# Substitutions in an antibody Fv against a Micrococcaceae glutaredoxin family protein

The surface covered by this antibody ran across the strands of a glutaredoxin family protein from Micrococcaceae, along a tryptophan-bearing loop and onto the flanking helices. It mixed hydrophobic side chains with acidic and basic ones. All structures and binding effects described here came from a structure prediction model, not from experiment.

Target sequence: MATPLIELLTKPGCHLCEAARETTGQVAGSYGLTYTEINVEEHPDLLERHRTEIPVLRVDGEVKDFWQVNAKRLAKIIEKKLAE

Starting Fv: VH: EVQLVESGGGLVQPGGSLRLSCAASGFTFSDYFMNWVRQAPGKGLEWVGEILDKANSYTTHYAESVKGRFTISRDDSKNSLYLQMNSLKTEDTAVYYCARALYDGANDDDDDDYESPWGQGTTVTVSS VL: DIVMTQTPLSLSVTPGQPASISCKSSQSSPELSLDTFLNWVLQKPGQSPQRLIYEASDRVSGVPDRFSGSGSGTDFTLKISRVEAEDVGVYYCMQSRGLPTFGQGTKLEIK

Modelled complex:
């Protein structure tokens, strides 16, 4: 059973990122997991690819949501990964 | 309960202009990204463009076929979406629908945010 | 732009028989997976489009359970387990990850 890698791509001054952090942390925490925040301003290639999509939710390297983190969707993704 | 009503269609000559409106009710309009989609006679659906919410600075995106000619705007105080169409071509002849996006992030089980009604459409005919 | 390709473009089905529609994305990168962004839309004759499936496999409230969506990554399928007369219309897949794009549509008719 592999633990899903949950990543939230953010940048400083991002208004939507506060709500995304809260939702991602709350949902991941309910499954005993944490998430990794990636500041895209420290990664020029990520900033270029995702500039207009921030915040971006990735699970196991795949983009699963952008601009907002849907709590029900993230929970479903985690449950599927844990059931594998 | 959720309703979208388009208006402002009509007959216009090539090179002309037309402004479409979409009146929204039954949901918190300001929480949603909004879209215009069109359908030429006898053809499939074609996305025209979108406008994001206030938190995303009302950013707009357009299909390449309309970029530079069409402008999407919204007035959250009037629950209204607009499409300004300039330099119209015969290829722009279509029924124009407004549609809301699914992705507002709601967590309330009693809120059916997954419904995505489209309006009834308004017809734009561009002909000499 | 992400191109969505549907097959077949037309189906003629005897009532009570199953139907299956394929939708494939032009993109194959892991970052362009459409699992949470894939929708199925039905346009019945003379009506506005209506969404049937979102997130590849979740039915919109009120959609009968004979409709099911499946697939992942870049390959998706809509199935109707037993076609009824009210199911006639044009079915579109649509992605909302990048700039939204629709498949060409699949016209379902009763034989």

Numbering is sequential along each chain, not by an antibody scheme. Antibody residues are marked heavy-chain or light-chain, and unmarked residues are the target's.

In the starting model, heavy-chain L52 and H61 rested against W67, while light-chain F37 lay across the strand from V63 to F66. Light-chain E31, E55, D58 and R97 supplied salt bridges. Each trial was built on and compared with the baseline, the best design up to that point.

## Trial 1: heavy-chain D53N

Heavy-chain D53, in CDR-H2, only grazed Q68. The asparagine variant outperformed the starting design in silico by a wide margin and became the baseline. The side chain still just brushed Q68, but the backbone of heavy-chain A55 gained a hydrogen bond to H15. Removing an unpaired charge may have let the loop settle closer.

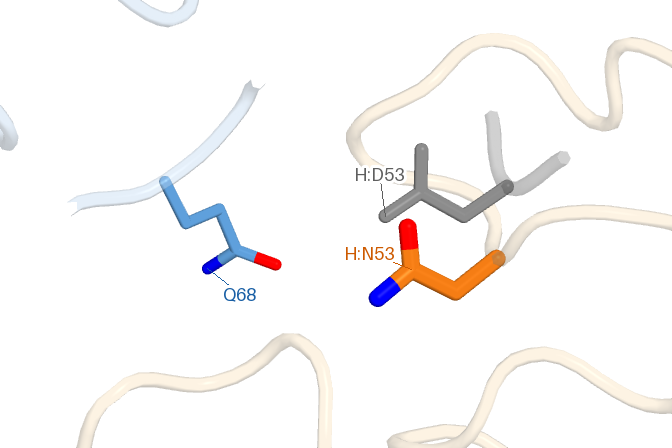
Heavy-chain D53N beside Q68, with the old side chain gray, the new one orange and the target blue. Throughout, dashed lines are the polar contacts of just the one model drawn; the text counts only contacts that most of the models share.

## Trial 2: heavy-chain N56L and light-chain P30H

Heavy-chain N56 rested on L16, and light-chain P30, in CDR-L1, skimmed G61, E62 and V63. Replacing both was predicted to be tolerated without gain, so the baseline stood. Leucine reached W67 as well as L16, histidine grazed only E62, and heavy-chain Y103 came against R73. The substitutions could each have been neutral or could have cancelled out.

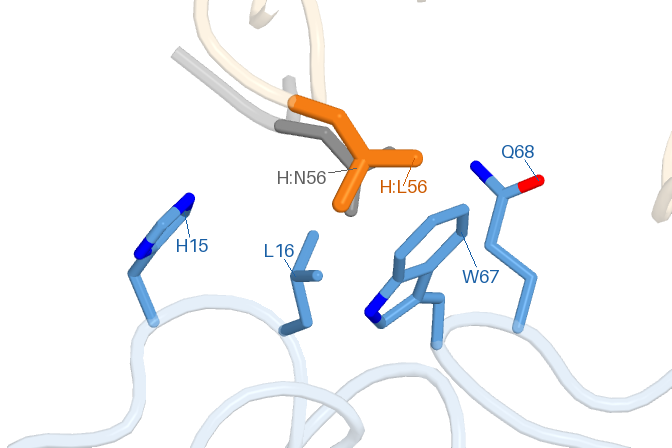
Heavy-chain N56L with H15, L16, W67 and Q68.

## Trial 3: light-chain F37E

Light-chain F37 covered V63, K64, D65 and F66. Glutamate here brought a large predicted loss, and the antibody could no longer be placed reliably. A carboxylate probably made a poor replacement for an aromatic ring on a partly hydrophobic strand that already carried D65.

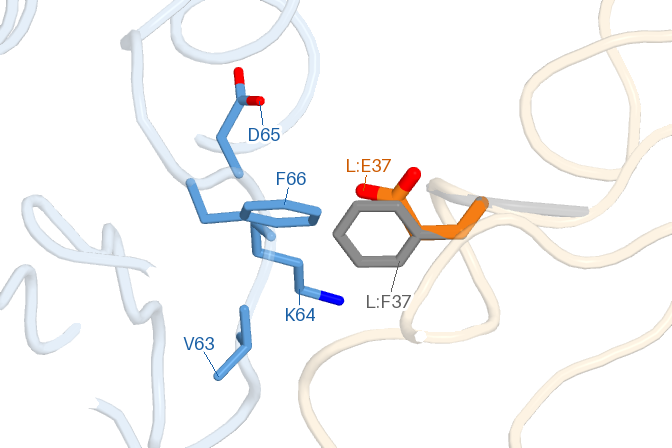
Light-chain F37E with V63, K64, D65 and F66.

## Trial 4: light-chain P30K

Lysine replaced light-chain P30, which lightly touched G61, E62 and V63. The substitution was predicted to be severely damaging. Lysine found no lasting partner and the pose shifted: heavy-chain Y103 met R73, but heavy-chain F33 and L52 left W67, and the hydrogen bond to H15 disappeared. Proline may have mattered more for loop shape than for contact.

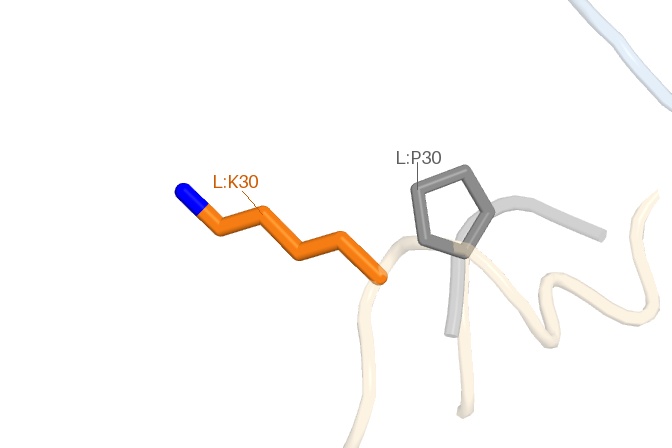
Light-chain P30K, with no target residue near enough to draw.

## Trial 5: heavy-chain N56Y and light-chain E31N

Heavy-chain N56 contacted L16, while light-chain E31 formed a salt bridge with R49 and a hydrogen bond to H50. The double variant badly underperformed in silico. Tyrosine lay against L16 and Q68, but asparagine merely grazed R49. Heavy-chain L52 lost W67, and the bond to H15 went too. Either the missing charge or the added bulk could have been responsible.

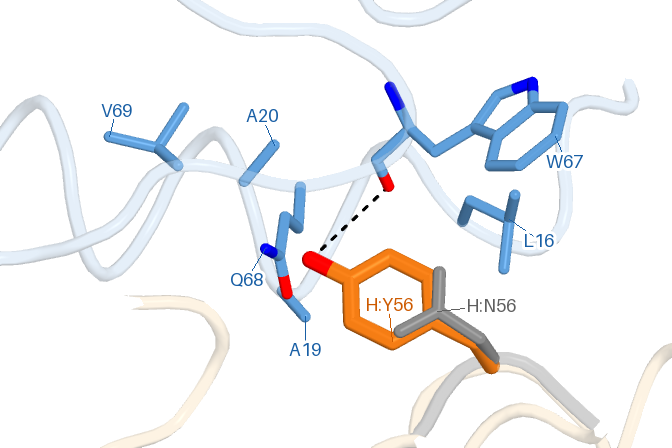
Heavy-chain N56Y among target residues including L16, W67 and Q68.

## Trial 6: light-chain R97E

In CDR-L3, light-chain R97 made a salt bridge with E53 and leaned on V63. Reversing its charge was expected to reduce affinity sharply. No dependable pose emerged, plausibly because attraction to E53 had become repulsion.

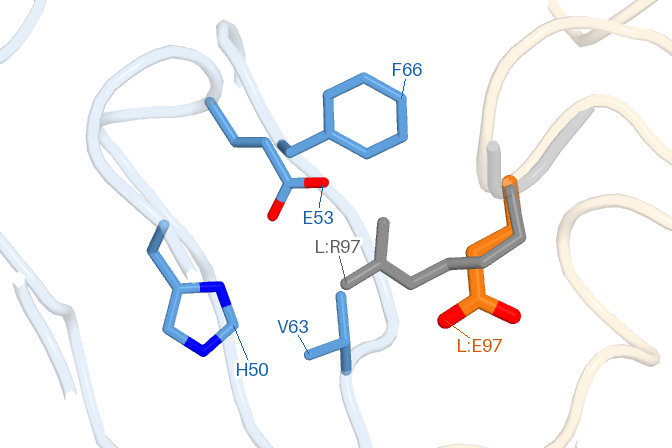
Light-chain R97E with H50, E53, V63 and F66.

## Trial 7: heavy-chain N107D

Heavy-chain N107, in CDR-H3, made only glancing contact with N70. Aspartate produced a large predicted loss. It held no stable contact, and the antibody moved, bringing heavy-chain Y103 onto R73 while giving up the H15 bond and the packing of heavy-chain F33 and L52 against W67. Another negative charge may have disturbed this already acidic loop.

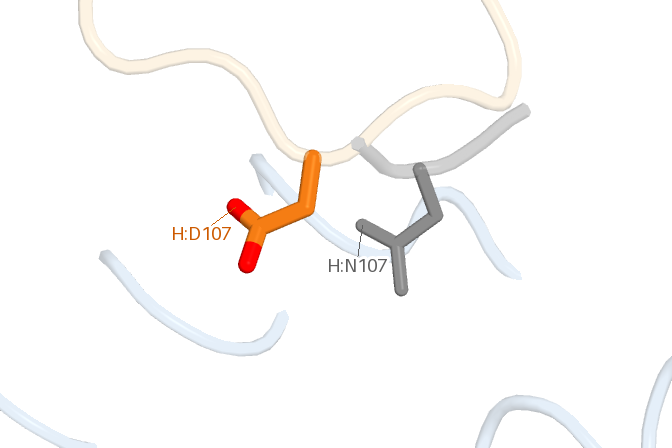
Heavy-chain N107D, with no target residue within drawing distance.

## Trial 8: heavy-chain D111G and light-chain F37K

Heavy-chain D111 had no consistent target partner, whereas light-chain F37 spanned V63 to F66. Together, glycine and lysine were predicted to be highly damaging, and the complex had no reliable arrangement. Losing the aromatic ring was the likelier cause, given trial 3, although the glycine was never tested alone.

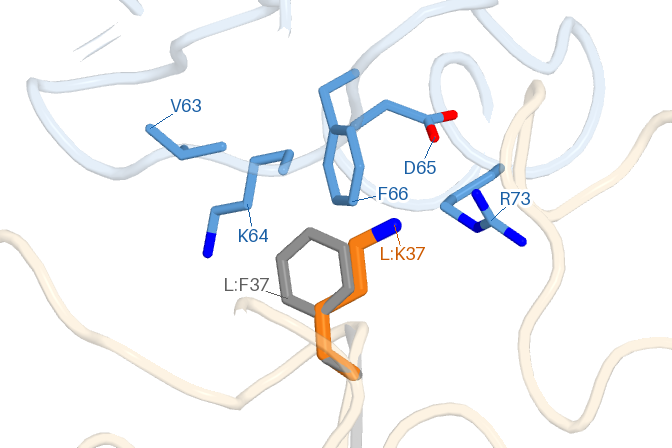
Light-chain F37K with V63 to F66 and R73.

## Trial 9: light-chain T36Y

Light-chain T36 hydrogen-bonded to the backbone of K64 and nestled against K64 and R73. Tyrosine greatly underperformed it in silico, leaving the pose uncertain. The long aromatic side chain probably could neither fit this space nor put its hydroxyl where threonine's had been.

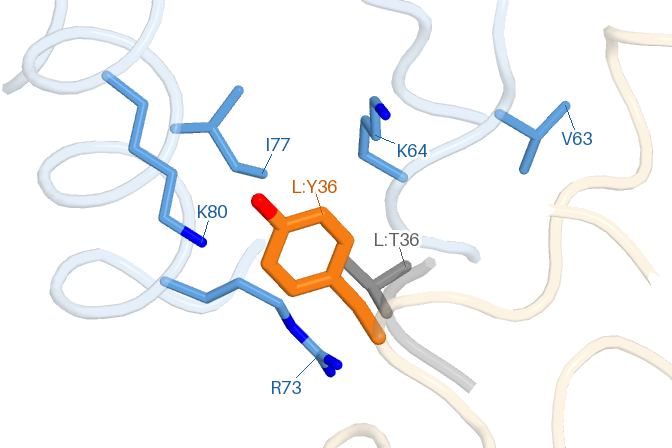
Light-chain T36Y with V63, K64, R73, I77 and K80.

## Trial 10: heavy-chain N107Y

Tyrosine took the place of heavy-chain N107, which brushed N70. The predicted loss was large. The ring reached A71, but heavy-chain N56 left L16 and heavy-chain A55 lost its bond to H15. Since aspartate had also fared poorly, a small neutral residue may have suited the loop's placement best.

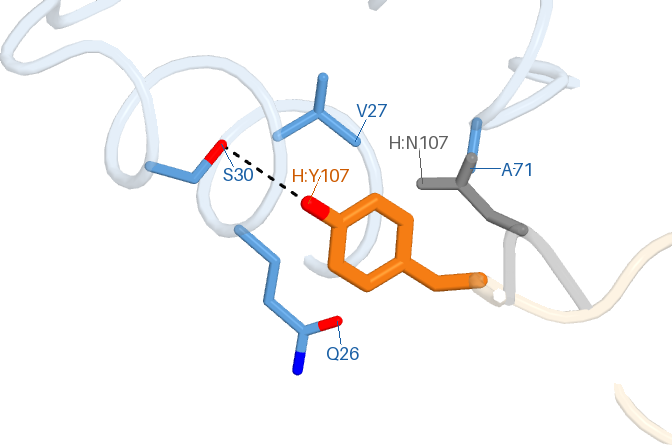
Heavy-chain N107Y with Q26, V27, S30 and A71.

## Trial 11: heavy-chain N56L

Heavy-chain N56, lying against L16, was changed to leucine on its own. This was expected to enhance affinity, and it joined heavy-chain D53N in the baseline. Leucine contacted both L16 and W67, and heavy-chain D109 came against K72. A nonpolar side chain probably suited those hydrophobic neighbours better than an amide. In hindsight, light-chain P30H appeared to have offset this benefit in trial 2.

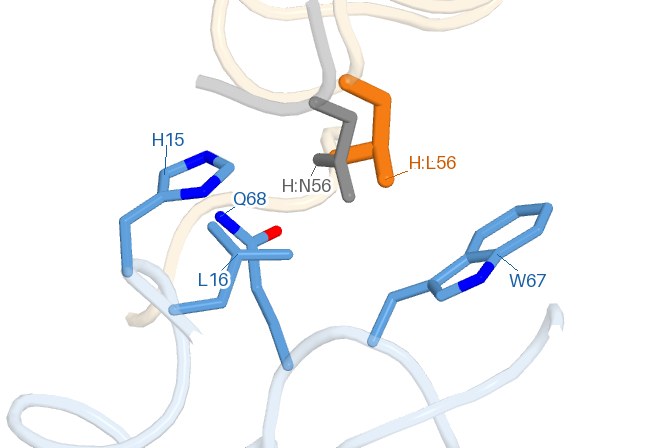
Heavy-chain N56L alongside H15, L16, W67 and Q68.

## Trial 12: light-chain D35E and R97G

Light-chain D35 sat near the like-charged E62 but formed a salt bridge with K64, and light-chain R97 engaged E53 and V63. The paired substitutions were predicted to be very damaging. Glutamate kept no regular contact, and glycine scarcely reached F66. Light-chain E31 gained a backbone hydrogen bond with V63, but light-chain T36 released K64 and light-chain F37 left V63. Removing the arginine may explain much of this, though neither substitution was isolated.

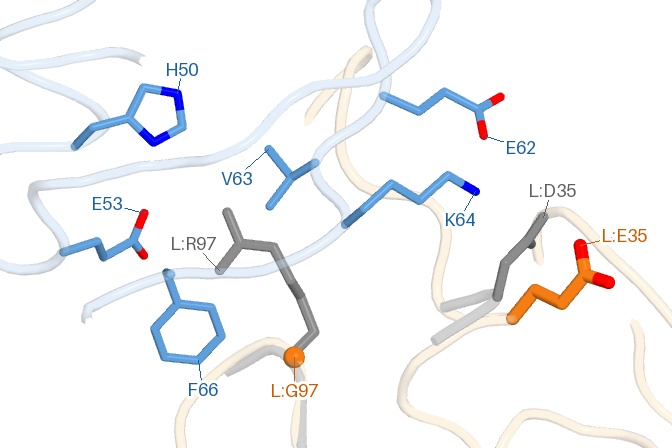
Light-chain D35E and R97G with H50, E53, E62, V63, K64 and F66.

## Trial 13: light-chain T36D

In this baseline, light-chain T36 bonded to the K64 backbone and touched K64, R73 and I77. Aspartate was expected to reduce affinity greatly. It formed a salt bridge with R73, but in a different pose and without the backbone bond. As with tyrosine, the likely cost was threonine's close fit to the strand.

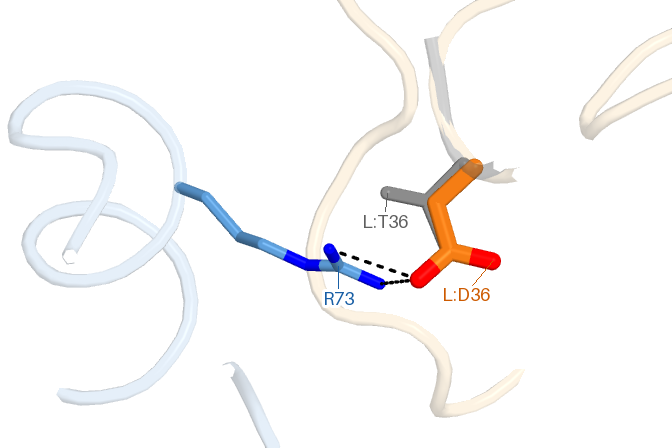
Light-chain T36D beside R73.

## Trial 14: light-chain P30L

Leucine was tried at light-chain P30, on the fringe of G61, E62 and V63. It underperformed in silico, although less severely than lysine had. Its closer packing against E62 evidently did not compensate, again suggesting that proline's constrained backbone helped organize CDR-L1.

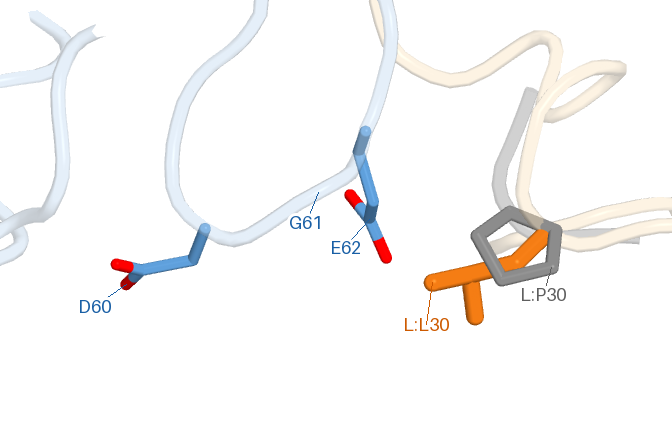
Light-chain P30L with D60, G61 and E62.

## Trial 15: heavy-chain D108Y and D109N

Heavy-chain D108 had no persistent contact, while heavy-chain D109 lay against K72 and hydrogen-bonded to it through its own backbone. Replacing both gave a predicted gain, and the pair was kept. The asparagine lost K72, but the backbones of heavy-chain Y108 and G105 now bonded to N70. Heavy-chain Y103 also settled on F66 and bonded to its backbone. A less acidic CDR-H3 may have seated better, though neither substitution could be credited separately.

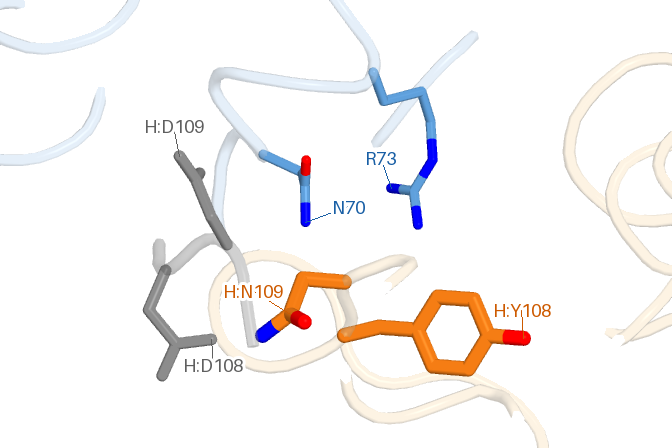
Heavy-chain D108Y and D109N with N70 and R73.

## The design with heavy-chain D53N, N56L, D108Y and D109N

The best design combined these four substitutions with an unchanged light chain. It far outperformed the start in silico, and its interface was predicted with confidence.

Final Fv: VH: EVQLVESGGGLVQPGGSLRLSCAASGFTFSDYFMNWVRQAPGKGLEWVGEILNKALSYTTHYAESVKGRFTISRDDSKNSLYLQMNSLKTEDTAVYYCARALYDGANYNDDDDYESPWGQGTTVTVSS VL: DIVMTQTPLSLSVTPGQPASISCKSSQSSPELSLDTFLNWVLQKPGQSPQRLIYEASDRVSGVPDRFSGSGSGTDFTLKISRVEAEDVGVYYCMQSRGLPTFGQGTKLEIK

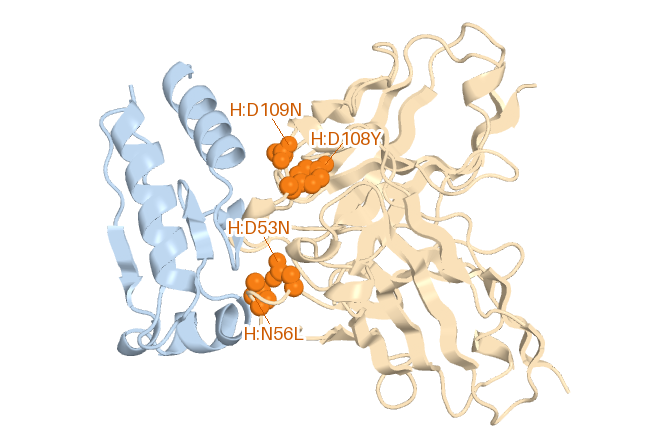
The whole final complex, with the target pale blue, the antibody pale orange and the substituted side chains as orange spheres.

## What the target wants from a binder

The predictions favored an aromatic ring at light-chain 37 over V63, K64 and F66, with a compact hydroxyl-bearing residue at light-chain 36 bonding to the K64 backbone. Complementary charges surrounded them: light-chain R97 met E53, light-chain E31 met R49 and R58, light-chain E55 met R73 and K76, and light-chain D58 met K76.

Around W67, the preferred surface was largely nonpolar, built from heavy-chain F33, L52, H61 and L56, the last also reaching L16. Neutral asparagine was favored at heavy-chain 53 and 107. CDR-H3 did best with heavy-chain Y103 on D65 and F66, backbone hydrogen bonds to Q68 and N70, and fewer acidic residues, while heavy-chain D110 paired with K72.

The predictions argued against putting a charge at light-chain 37, enlarging or charging light-chain 36, or replacing light-chain R97 or P30. A new contact, even a salt bridge, did not pay when it displaced the antibody from the K64 strand or from H15 and L16.